# Side-chain variants of a nanobody directed at Shinella ClpS

A helical glutamate ringed by basic nanobody side chains was the most distinctive residue of the site on the target, the ATP-dependent Clp protease adapter protein ClpS from Shinella. All structures and binding outcomes described here were computed by a predictive model rather than measured.

Target sequence: MSNGDTTLTPKTSTKPKLERPKLYKVLLVNDDYTPREFVVLVLKAVFRMAEETSYRVMMTAHKMGTCVVVICARDIAETKAKEATDLAKEAGYPLLFQTEPEE

Starting nanobody sequence: QVQLVESGGALVQPGGSLRLSCAASGFIAIVAIYRWYRQAPGKEREWVAGIVVQLDLTSYEDSVKGRFTISRDDARNTVYLQMNSLKPEDTAVYYCAKSAYTLSSGRKKYWGQGTQVTVSS

Backbone model:
């Protein structure tokens, strides 16, 4: 489950401890070697994405070069991106998932 | 839990053929990927071939394409590596590895103990 429930809050007027959770995007990066059906399988398994949405994300990455898969806390984003990228490597494909801060 | 048992390694002559088996026990998840690796003396372990079970997708390292074929037998829960036109440089310990991805536990990785393939006259 993403942390979309968490609302970023501004500083209080007394300026005590400011804590603002920084969210990270997971990006699917297109390549010319990974079969489309494998991309969809990884999106479904690692990111728990519905099949129809998985096809749309895959096709968007194909057309645009990348597509946002999920936005969540940094540790979750990095863990999921690494798991998905490693799964592809084990299958013999160069499929890459990256993380970057949400701006 | 899941155990992987390789078999079929032997001494063969150049040009010969061998079929390695990787028998698995246990249940398969949403994604299961079997891989064959090999490690020659003094060298790093290298990936040889893989199969994505759910999609029946196979992939191969360039040096073995056309000579090696990975396949599976669902009834026996076994993955095979058919090795044809064997060369002395194929001499190595061959390892089977499995990655299984489940909804609840993420990726689990399993390794076999290896089976020796020796190609020499």
């Amino acid at each position: 489950m993403s942390n979309g429930d968490t609302t970023l809050t501004p500083k209080t007027s007394t300026k005590p401890k400011l804590e603002r959770p920084k969210l990270y995007k997971v990006l699917l990066v297109n390549d010319d070697y990974t079969p489309r059906e494998f991309v969809v399988l990884v999106l479904k398994a690692v990111f728990r994405m519905a099949e129809e949405t998985s096809y749309r994300v895959m096709m968007t990455a194909h057309k645009m070069g990348t597509c946002v898969v999920v936005i969540c806390a940094r540790d979750i984003a990095e863990t999921k991106a690494k798991e998905a990228t490693d799964l592809a490597k084990e299958a013999g494909y160069p499929l890459l998932f990256q993380t970057e801060p949400e701006e | 839990q899941v155990q992987l048992v390789e078999s079929g390694g032997a001494l063969v002559q150049p040009g010969g053929s061998l079929r390695l088996s990787c028998a698995a026990s246990g249940f398969i998840a949403i994604v299961a990927i079997y891989r064959w690796y090999r490690q020659a003396p003094g060298k790093e372990r290298e990936w040889v071939a893989g199969i994505v079970v759910q999609l029946d997708l196979t992939s191969y390292e360039d040096s073995v394409k056309g000579r090696f074929t990975i396949s599976r037998d669902d009834a026996r829960n076994t993955v095979y590596l058919q090795m044809n036109s064997l060369k002395p440089e194929d001499t190595a310990v061959y390892y089977c590895a499995k990655s299984a991805y489940t909804l609840s536990s993420g990726r689990k990785k399993y390794w076999g103990q290896g089976t020796q393939v020796t190609v020499s006259s």

Numbering ran sequentially along each chain, without an antibody scheme. The glutamate, target E90, initially formed salt bridges with binder R35, R107 and K109, beside a nonpolar target surface that included F38, L41 and L87. Each candidate was made from, and compared with, the best design so far, termed the reference.

## Y101H

Binder Y101, in CDR3, rested against target A45 and V46. According to the model, mutation to histidine likely diminished binding, and tyrosine was retained. H101 kept the V46 contact and hydrogen-bonded to target E83 but lost A45, suggesting that the smaller ring covered this patch less well.

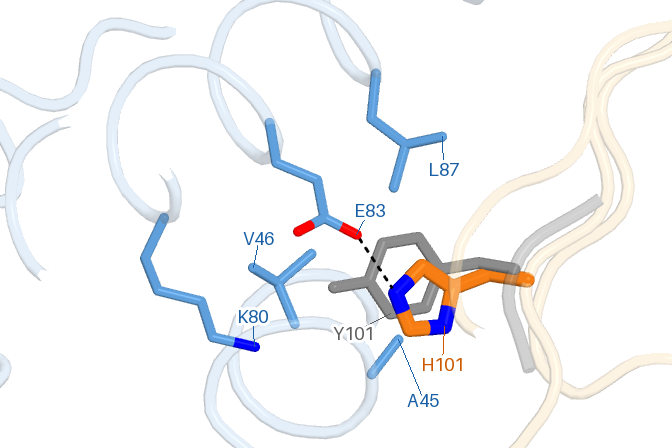
Y101H beside target A45, V46, K80, E83 and L87, with the old side chain gray, the new one orange and target residues blue. Throughout, dashed lines are the polar contacts of just the one model drawn; the text counts only contacts that most of the models share.

## V31H

Histidine replaced binder V31, a CDR1 residue touching target L41. In silico, this sharply lowered affinity, and the mutation was dropped. The candidate could not be placed reliably on ClpS, perhaps because a larger, polar ring suited the leucine surface poorly.

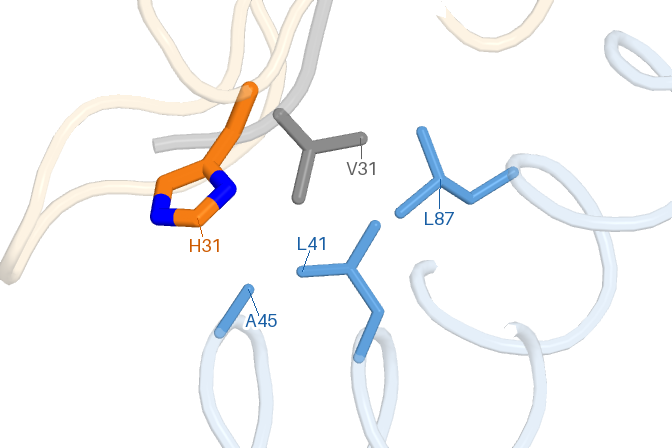
V31H overlaid on the reference pose, near target L41, A45 and L87.

## V31Y, Y101W and R107N

This candidate altered binder V31, which touched target L41; Y101, which met target A45 and V46; and R107, which paired with target D86 and E90. With these mutations, predicted affinity decreased steeply, and the reference stood. No dependable complex emerged. The enlarged side chains may have crowded the interface, but individual effects were not separable.

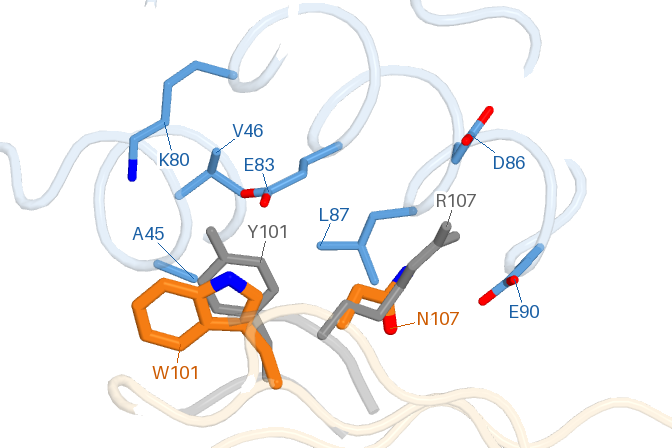
Y101W and R107N with target A45, V46, E83, D86 and E90.

## V52T

Binder V52, in CDR2, lay against target F38. Threonine there yielded a binder predicted to grip far less firmly than the reference, and it was discarded. Its placement was uncertain. Because threonine nearly matches valine in shape, the likely cost was a hydroxyl facing the phenyl ring without a good hydrogen-bond partner.

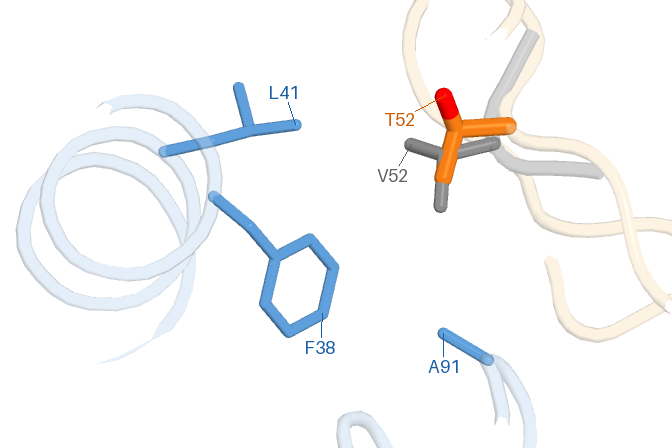
V52T superimposed on the reference pose, with target F38, L41 and A91.

## I33V, L55Y and L103Q

Before mutation, binder I33 contacted target F38, L87, E90 and A91, binder L55 covered target E37, F38 and L41, and the backbone of binder L103 hydrogen-bonded to target R48. With all three changes included, the binder was expected to underperform the reference badly, and none was kept. The model settled on no clear arrangement, so disrupted nonpolar packing remained only a possible cause.

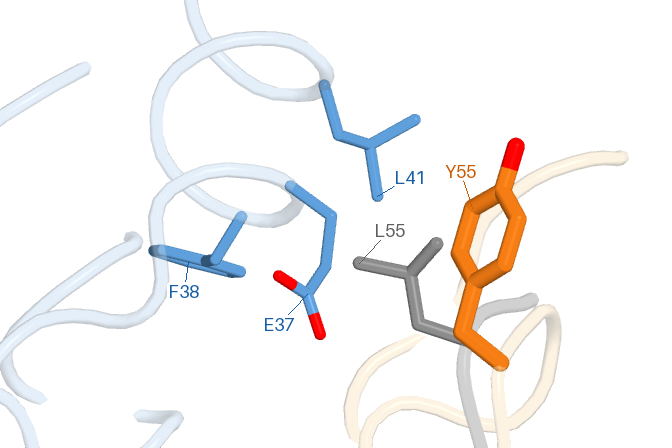
L55Y laid onto the reference pose, beside target E37, F38 and L41.

## S105R

Arginine replaced binder S105, a CDR3 residue without persistent target contact. Under this mutation, computed affinity went up, and the candidate became the reference. R105 made no lasting contact either, so the contacts did not explain the gain. Longer-range attraction to the acidic target helix was one possibility.

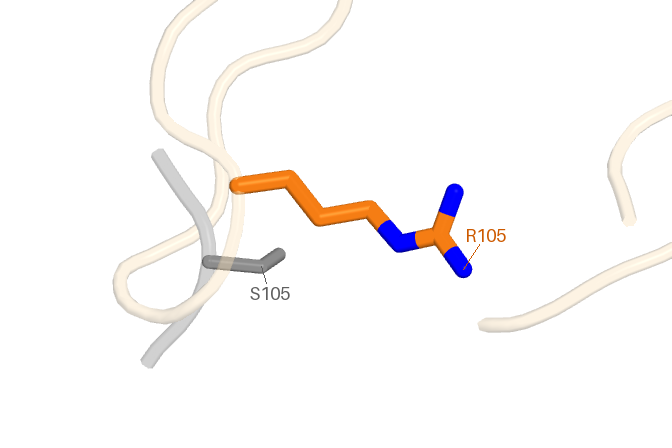
S105R, with no target residue close enough to be drawn.

## I30P, S99L and R107E

In the new reference, binder I30 touched target A45, binder S99 touched target E90, and binder R107 lay along target D86 and L87, forming a salt bridge with the aspartate. The model indicated that these mutations together likely weakened binding greatly, and they were set aside. No trustworthy pose was obtained. Glutamate may have repelled target D86, or proline may have distorted CDR1.

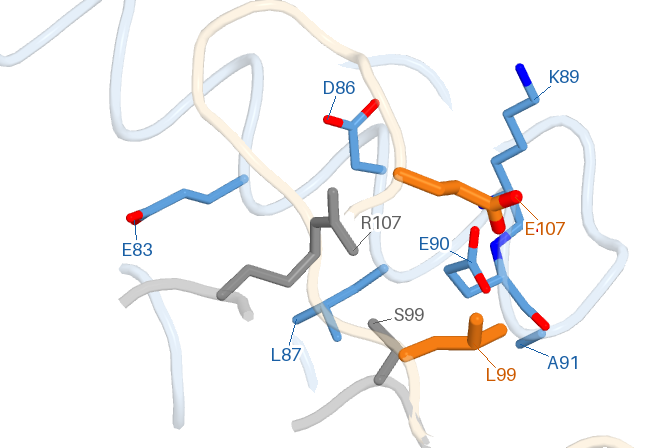
R107E and S99L overlaid on the reference pose, near target E83, D86, L87 and E90.

## V31L, I33F and Y101F

Binder V31 contacted target L41, and binder I33 contacted target L87, E90 and A91. Binder Y101 lay on target A45, V46 and L87 and hydrogen-bonded to K80. In silico, the triple mutation lowered affinity markedly and was not adopted. The binding geometry was unresolved. Extra bulk in CDR1 and removal of the tyrosine hydroxyl were both plausible causes.

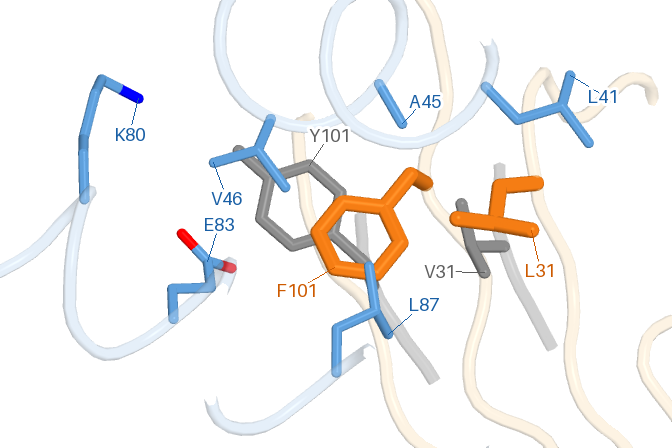
Y101F and V31L with target L41, A45, V46, K80, E83 and L87.

## R35H, L57I and S99I

Binder R35 leaned on target E90 and hydrogen-bonded to its backbone, binder S99 also touched E90, and binder L57 met target P35. With these mutations, predicted affinity increased, and all three entered the reference.

H35 preserved the backbone hydrogen bond, I57 stayed on P35, and I99 packed against E90. Elsewhere, the backbone of binder R107 gained a hydrogen bond to target E83, while binder I33 lost target L87 and binder Y101 lost its bond to target K80. This candidate alone could not assign the benefit to any one mutation.

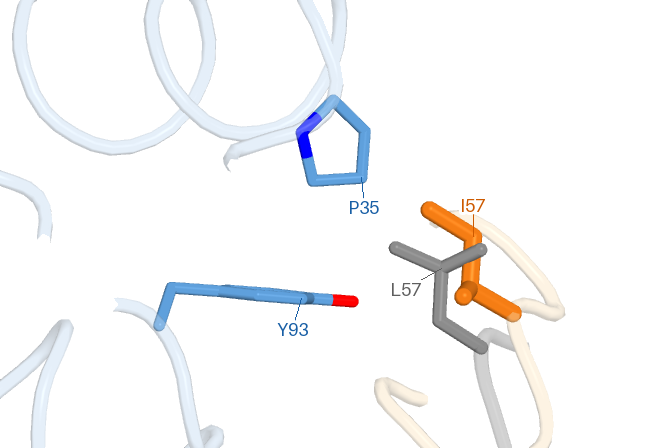
L57I beside target P35 and Y93.

## I99S

Binder I99, lying against target E90, was returned to serine. The resulting binder was modelled to grip much less firmly, so isoleucine stayed. S99 still touched E90, as did binder K109 more closely, and the preceding contact changes at binder I33, Y101 and R107 were reversed. Isoleucine therefore mattered in this background, probably by filling space beside the glutamate's methylene groups that serine left open.

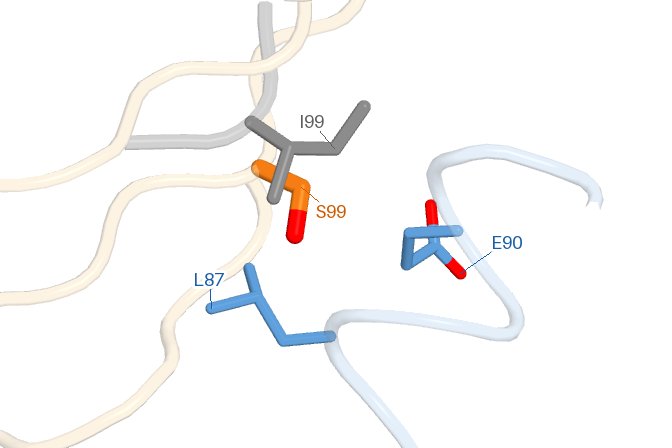
I99S with target L87 and E90.

## I57L

Binder I57, in CDR2 against target P35, was returned to leucine. With this mutation included, the binder was predicted to track the reference closely, and I57 remained. Leucine touched target P35 and also Y93, suggesting that either isomer adequately covered these loop residues' edge of the site.

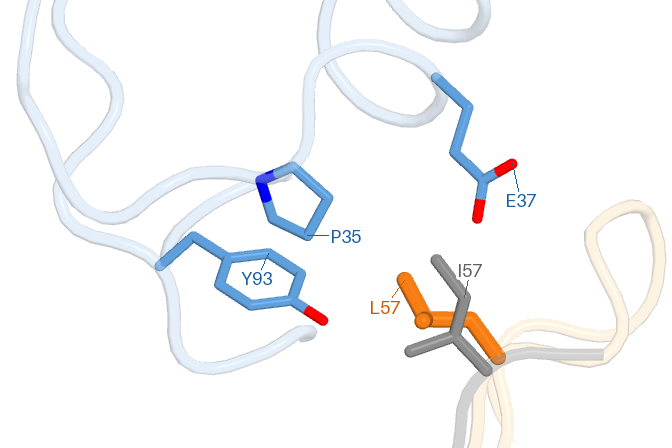
I57L near target P35, E37 and Y93.

## R107L

Binder R107 lay across target D86 and L87, formed salt bridges with D86 and E90, and bonded to E83 through its own backbone. Under mutation to leucine, modelled affinity rose, and L107 was carried forward.

Leucine retained the packing against D86 and L87 without those polar interactions. Binder Y101 gained hydrogen bonds to target K80 and E83 while leaving L87. A compact nonpolar side chain, together with the adjusted tyrosine, apparently outweighed the salt bridges, which often contribute little when exposed to water.

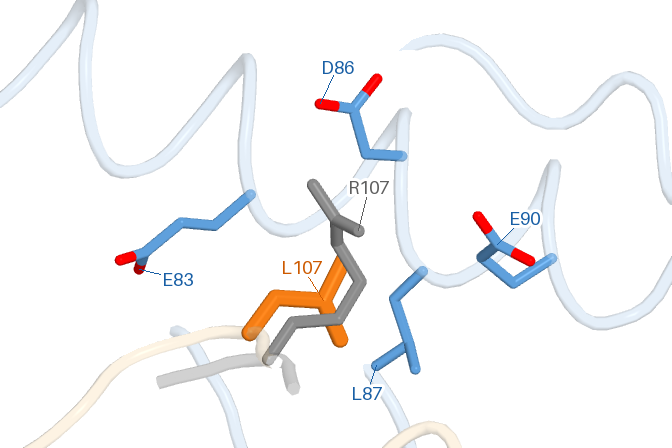
R107L with target E83, D86, L87 and E90.

## Y101K, L103V and G106K

Within CDR3, Y101 contacted target A45, V46 and E83 and hydrogen-bonded to K80 and E83. Binder L103 rested on target R48, and binder G106 only grazed E83. By the model's account, mutating all three likely diminished binding severely, and the reference was unchanged. The candidate had no well-defined position on ClpS. Loss of the tyrosine's packing and hydrogen bonds was a reasonable explanation, though it was not isolated.

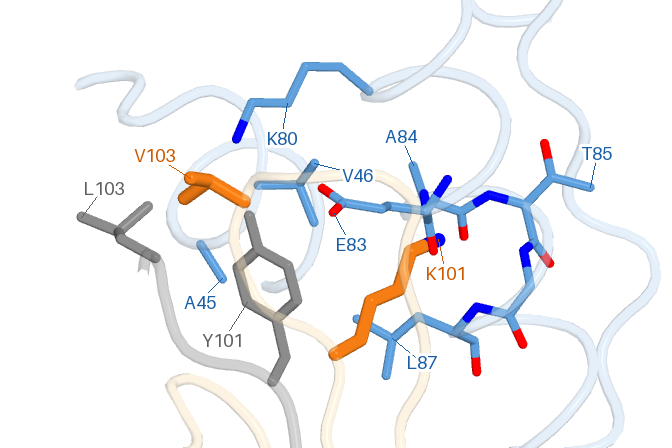
Y101K and L103V superimposed on the reference pose, near target A45, V46, K80, E83 and L87.

## K109F

Phenylalanine replaced binder K109, the CDR3 lysine that formed a salt bridge with target E90. In this case, predicted affinity decreased substantially, and lysine was kept. F109 only brushed E90, and the binder shifted on the target. With R35 and R107 already replaced, the lysine probably supplied a charge pairing that held the nanobody in register.

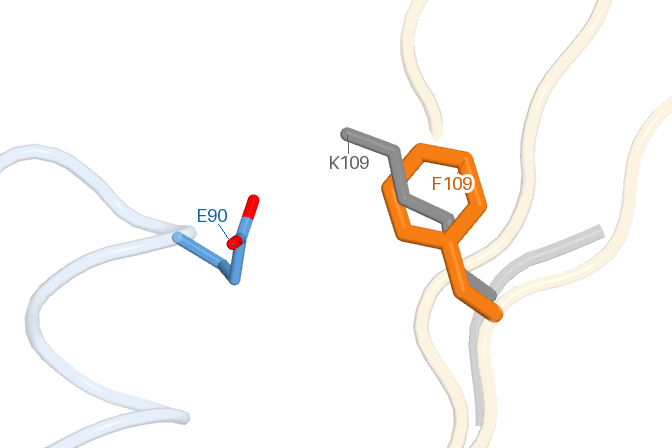
K109F beside target E90.

## I57L in the L107 background

Leucine was tried again at binder I57, which now touched target P35 and E37. It yielded a binder expected to grip about as firmly as the reference, which retained isoleucine. L57 kept P35 and exchanged E37 for target Y93, apparently an even trade.

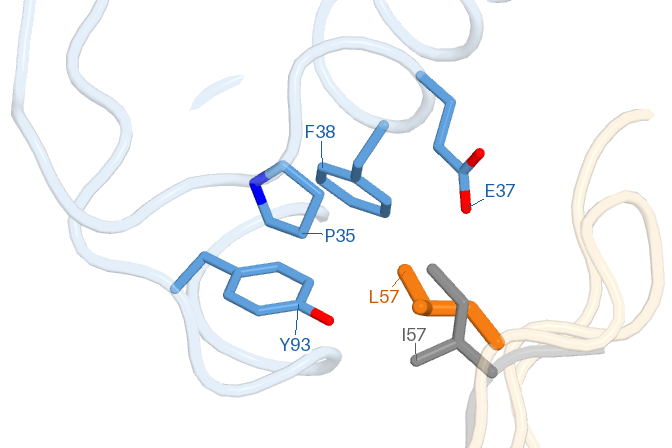
I57L with target P35, E37, F38 and Y93.

## V52W, I57V and Y101L

Binder V52 sat against target F38, binder I57 against target P35 and E37, and binder Y101 among target A45, V46, K80 and E83. Carrying these mutations, the binder was predicted to fall far short of the reference and was not pursued. Its contacts could not be assigned with confidence. Tryptophan may have been too large beside F38, and leucine could not supply the tyrosine's side-chain hydrogen bonds.

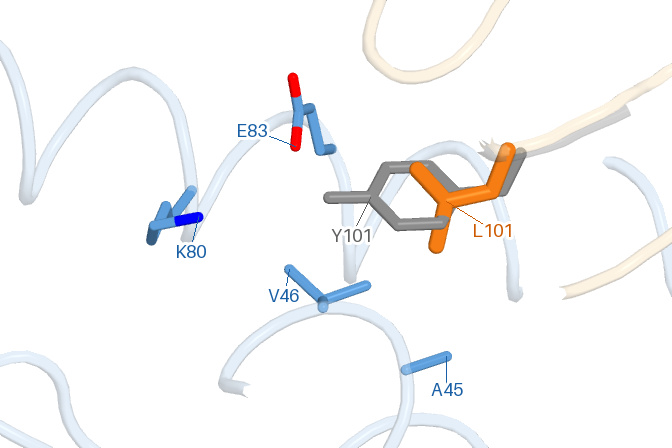
Y101L with target A45, V46, K80 and E83.

## L55W

Binder L55, in CDR2, spanned target E37, F38 and L41. In silico, tryptophan there lowered affinity considerably, so leucine remained. W55 still met E37 and L41 but no longer reached F38, suggesting that the broad indole could not settle as closely against the helix.

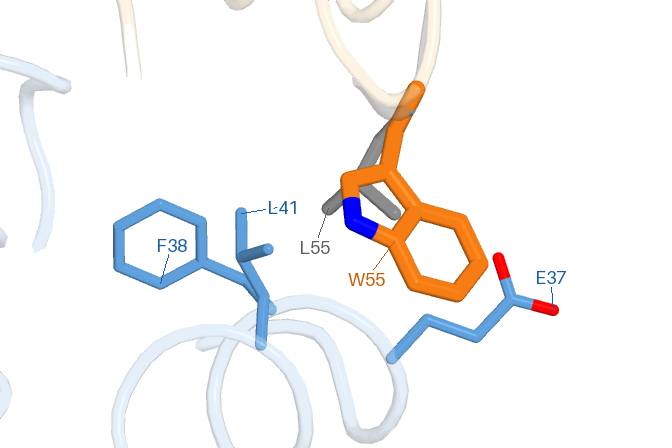
L55W beside target E37, F38 and L41.

## L103R

Arginine replaced binder L103, which lay against target R48. Under this mutation, computed affinity held roughly steady, and the reference was retained. R103 still packed against R48 and added hydrogen bonds to the backbone of target K44 and A45. Those gains may have been offset by its positive charge approaching R48 and by loss of the bond between binder Y101 and target K80.

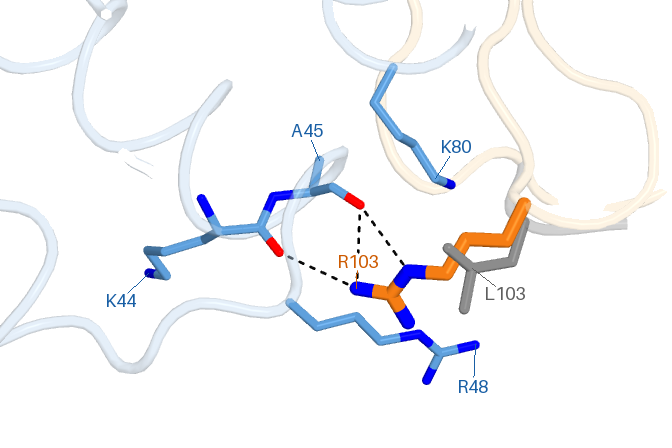
L103R with target K44, A45, R48 and K80.

## R35H, L57I, S99I, S105R and R107L combined

The best design overall was the R107L candidate, which carried these five mutations. It was predicted to bind far better than the starting nanobody, and its interface was modelled with confidence.

Final nanobody sequence: QVQLVESGGALVQPGGSLRLSCAASGFIAIVAIYHWYRQAPGKEREWVAGIVVQLDITSYEDSVKGRFTISRDDARNTVYLQMNSLKPEDTAVYYCAKIAYTLSRGLKKYWGQGTQVTVSS

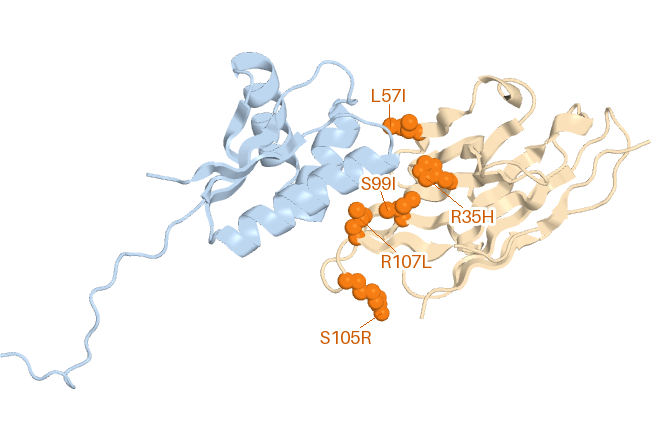
The whole final complex, with the target pale blue, the binder pale orange and side chains differing from the start as orange spheres.

The predictions favored a largely aliphatic binder surface with a few well-placed polar groups. Around target E90, this meant isoleucine rather than serine at binder position 99 and a positive charge at 109. Binder H35 bonded to the E90 backbone, although that mutation was never tested alone. Over target D86 and L87, leucine was preferred to arginine at binder position 107, so an acidic neighbor did not always call for a basic partner.

Target F38 and L41 were best served by modest nonpolar side chains, namely binder V31, V52 and L55. At binder position 101, the model favored tyrosine, which combined packing on target A45 and V46 with hydrogen bonds to K80 and E83. Binder position 57 accepted leucine or isoleucine, 103 accepted leucine or arginine, and arginine was preferred at 105 without stable contact. The predictions argued against polar side chains at binder positions 31 and 52, tryptophan at 55, histidine at 101, and exchanging the charge at 109 for an aromatic ring.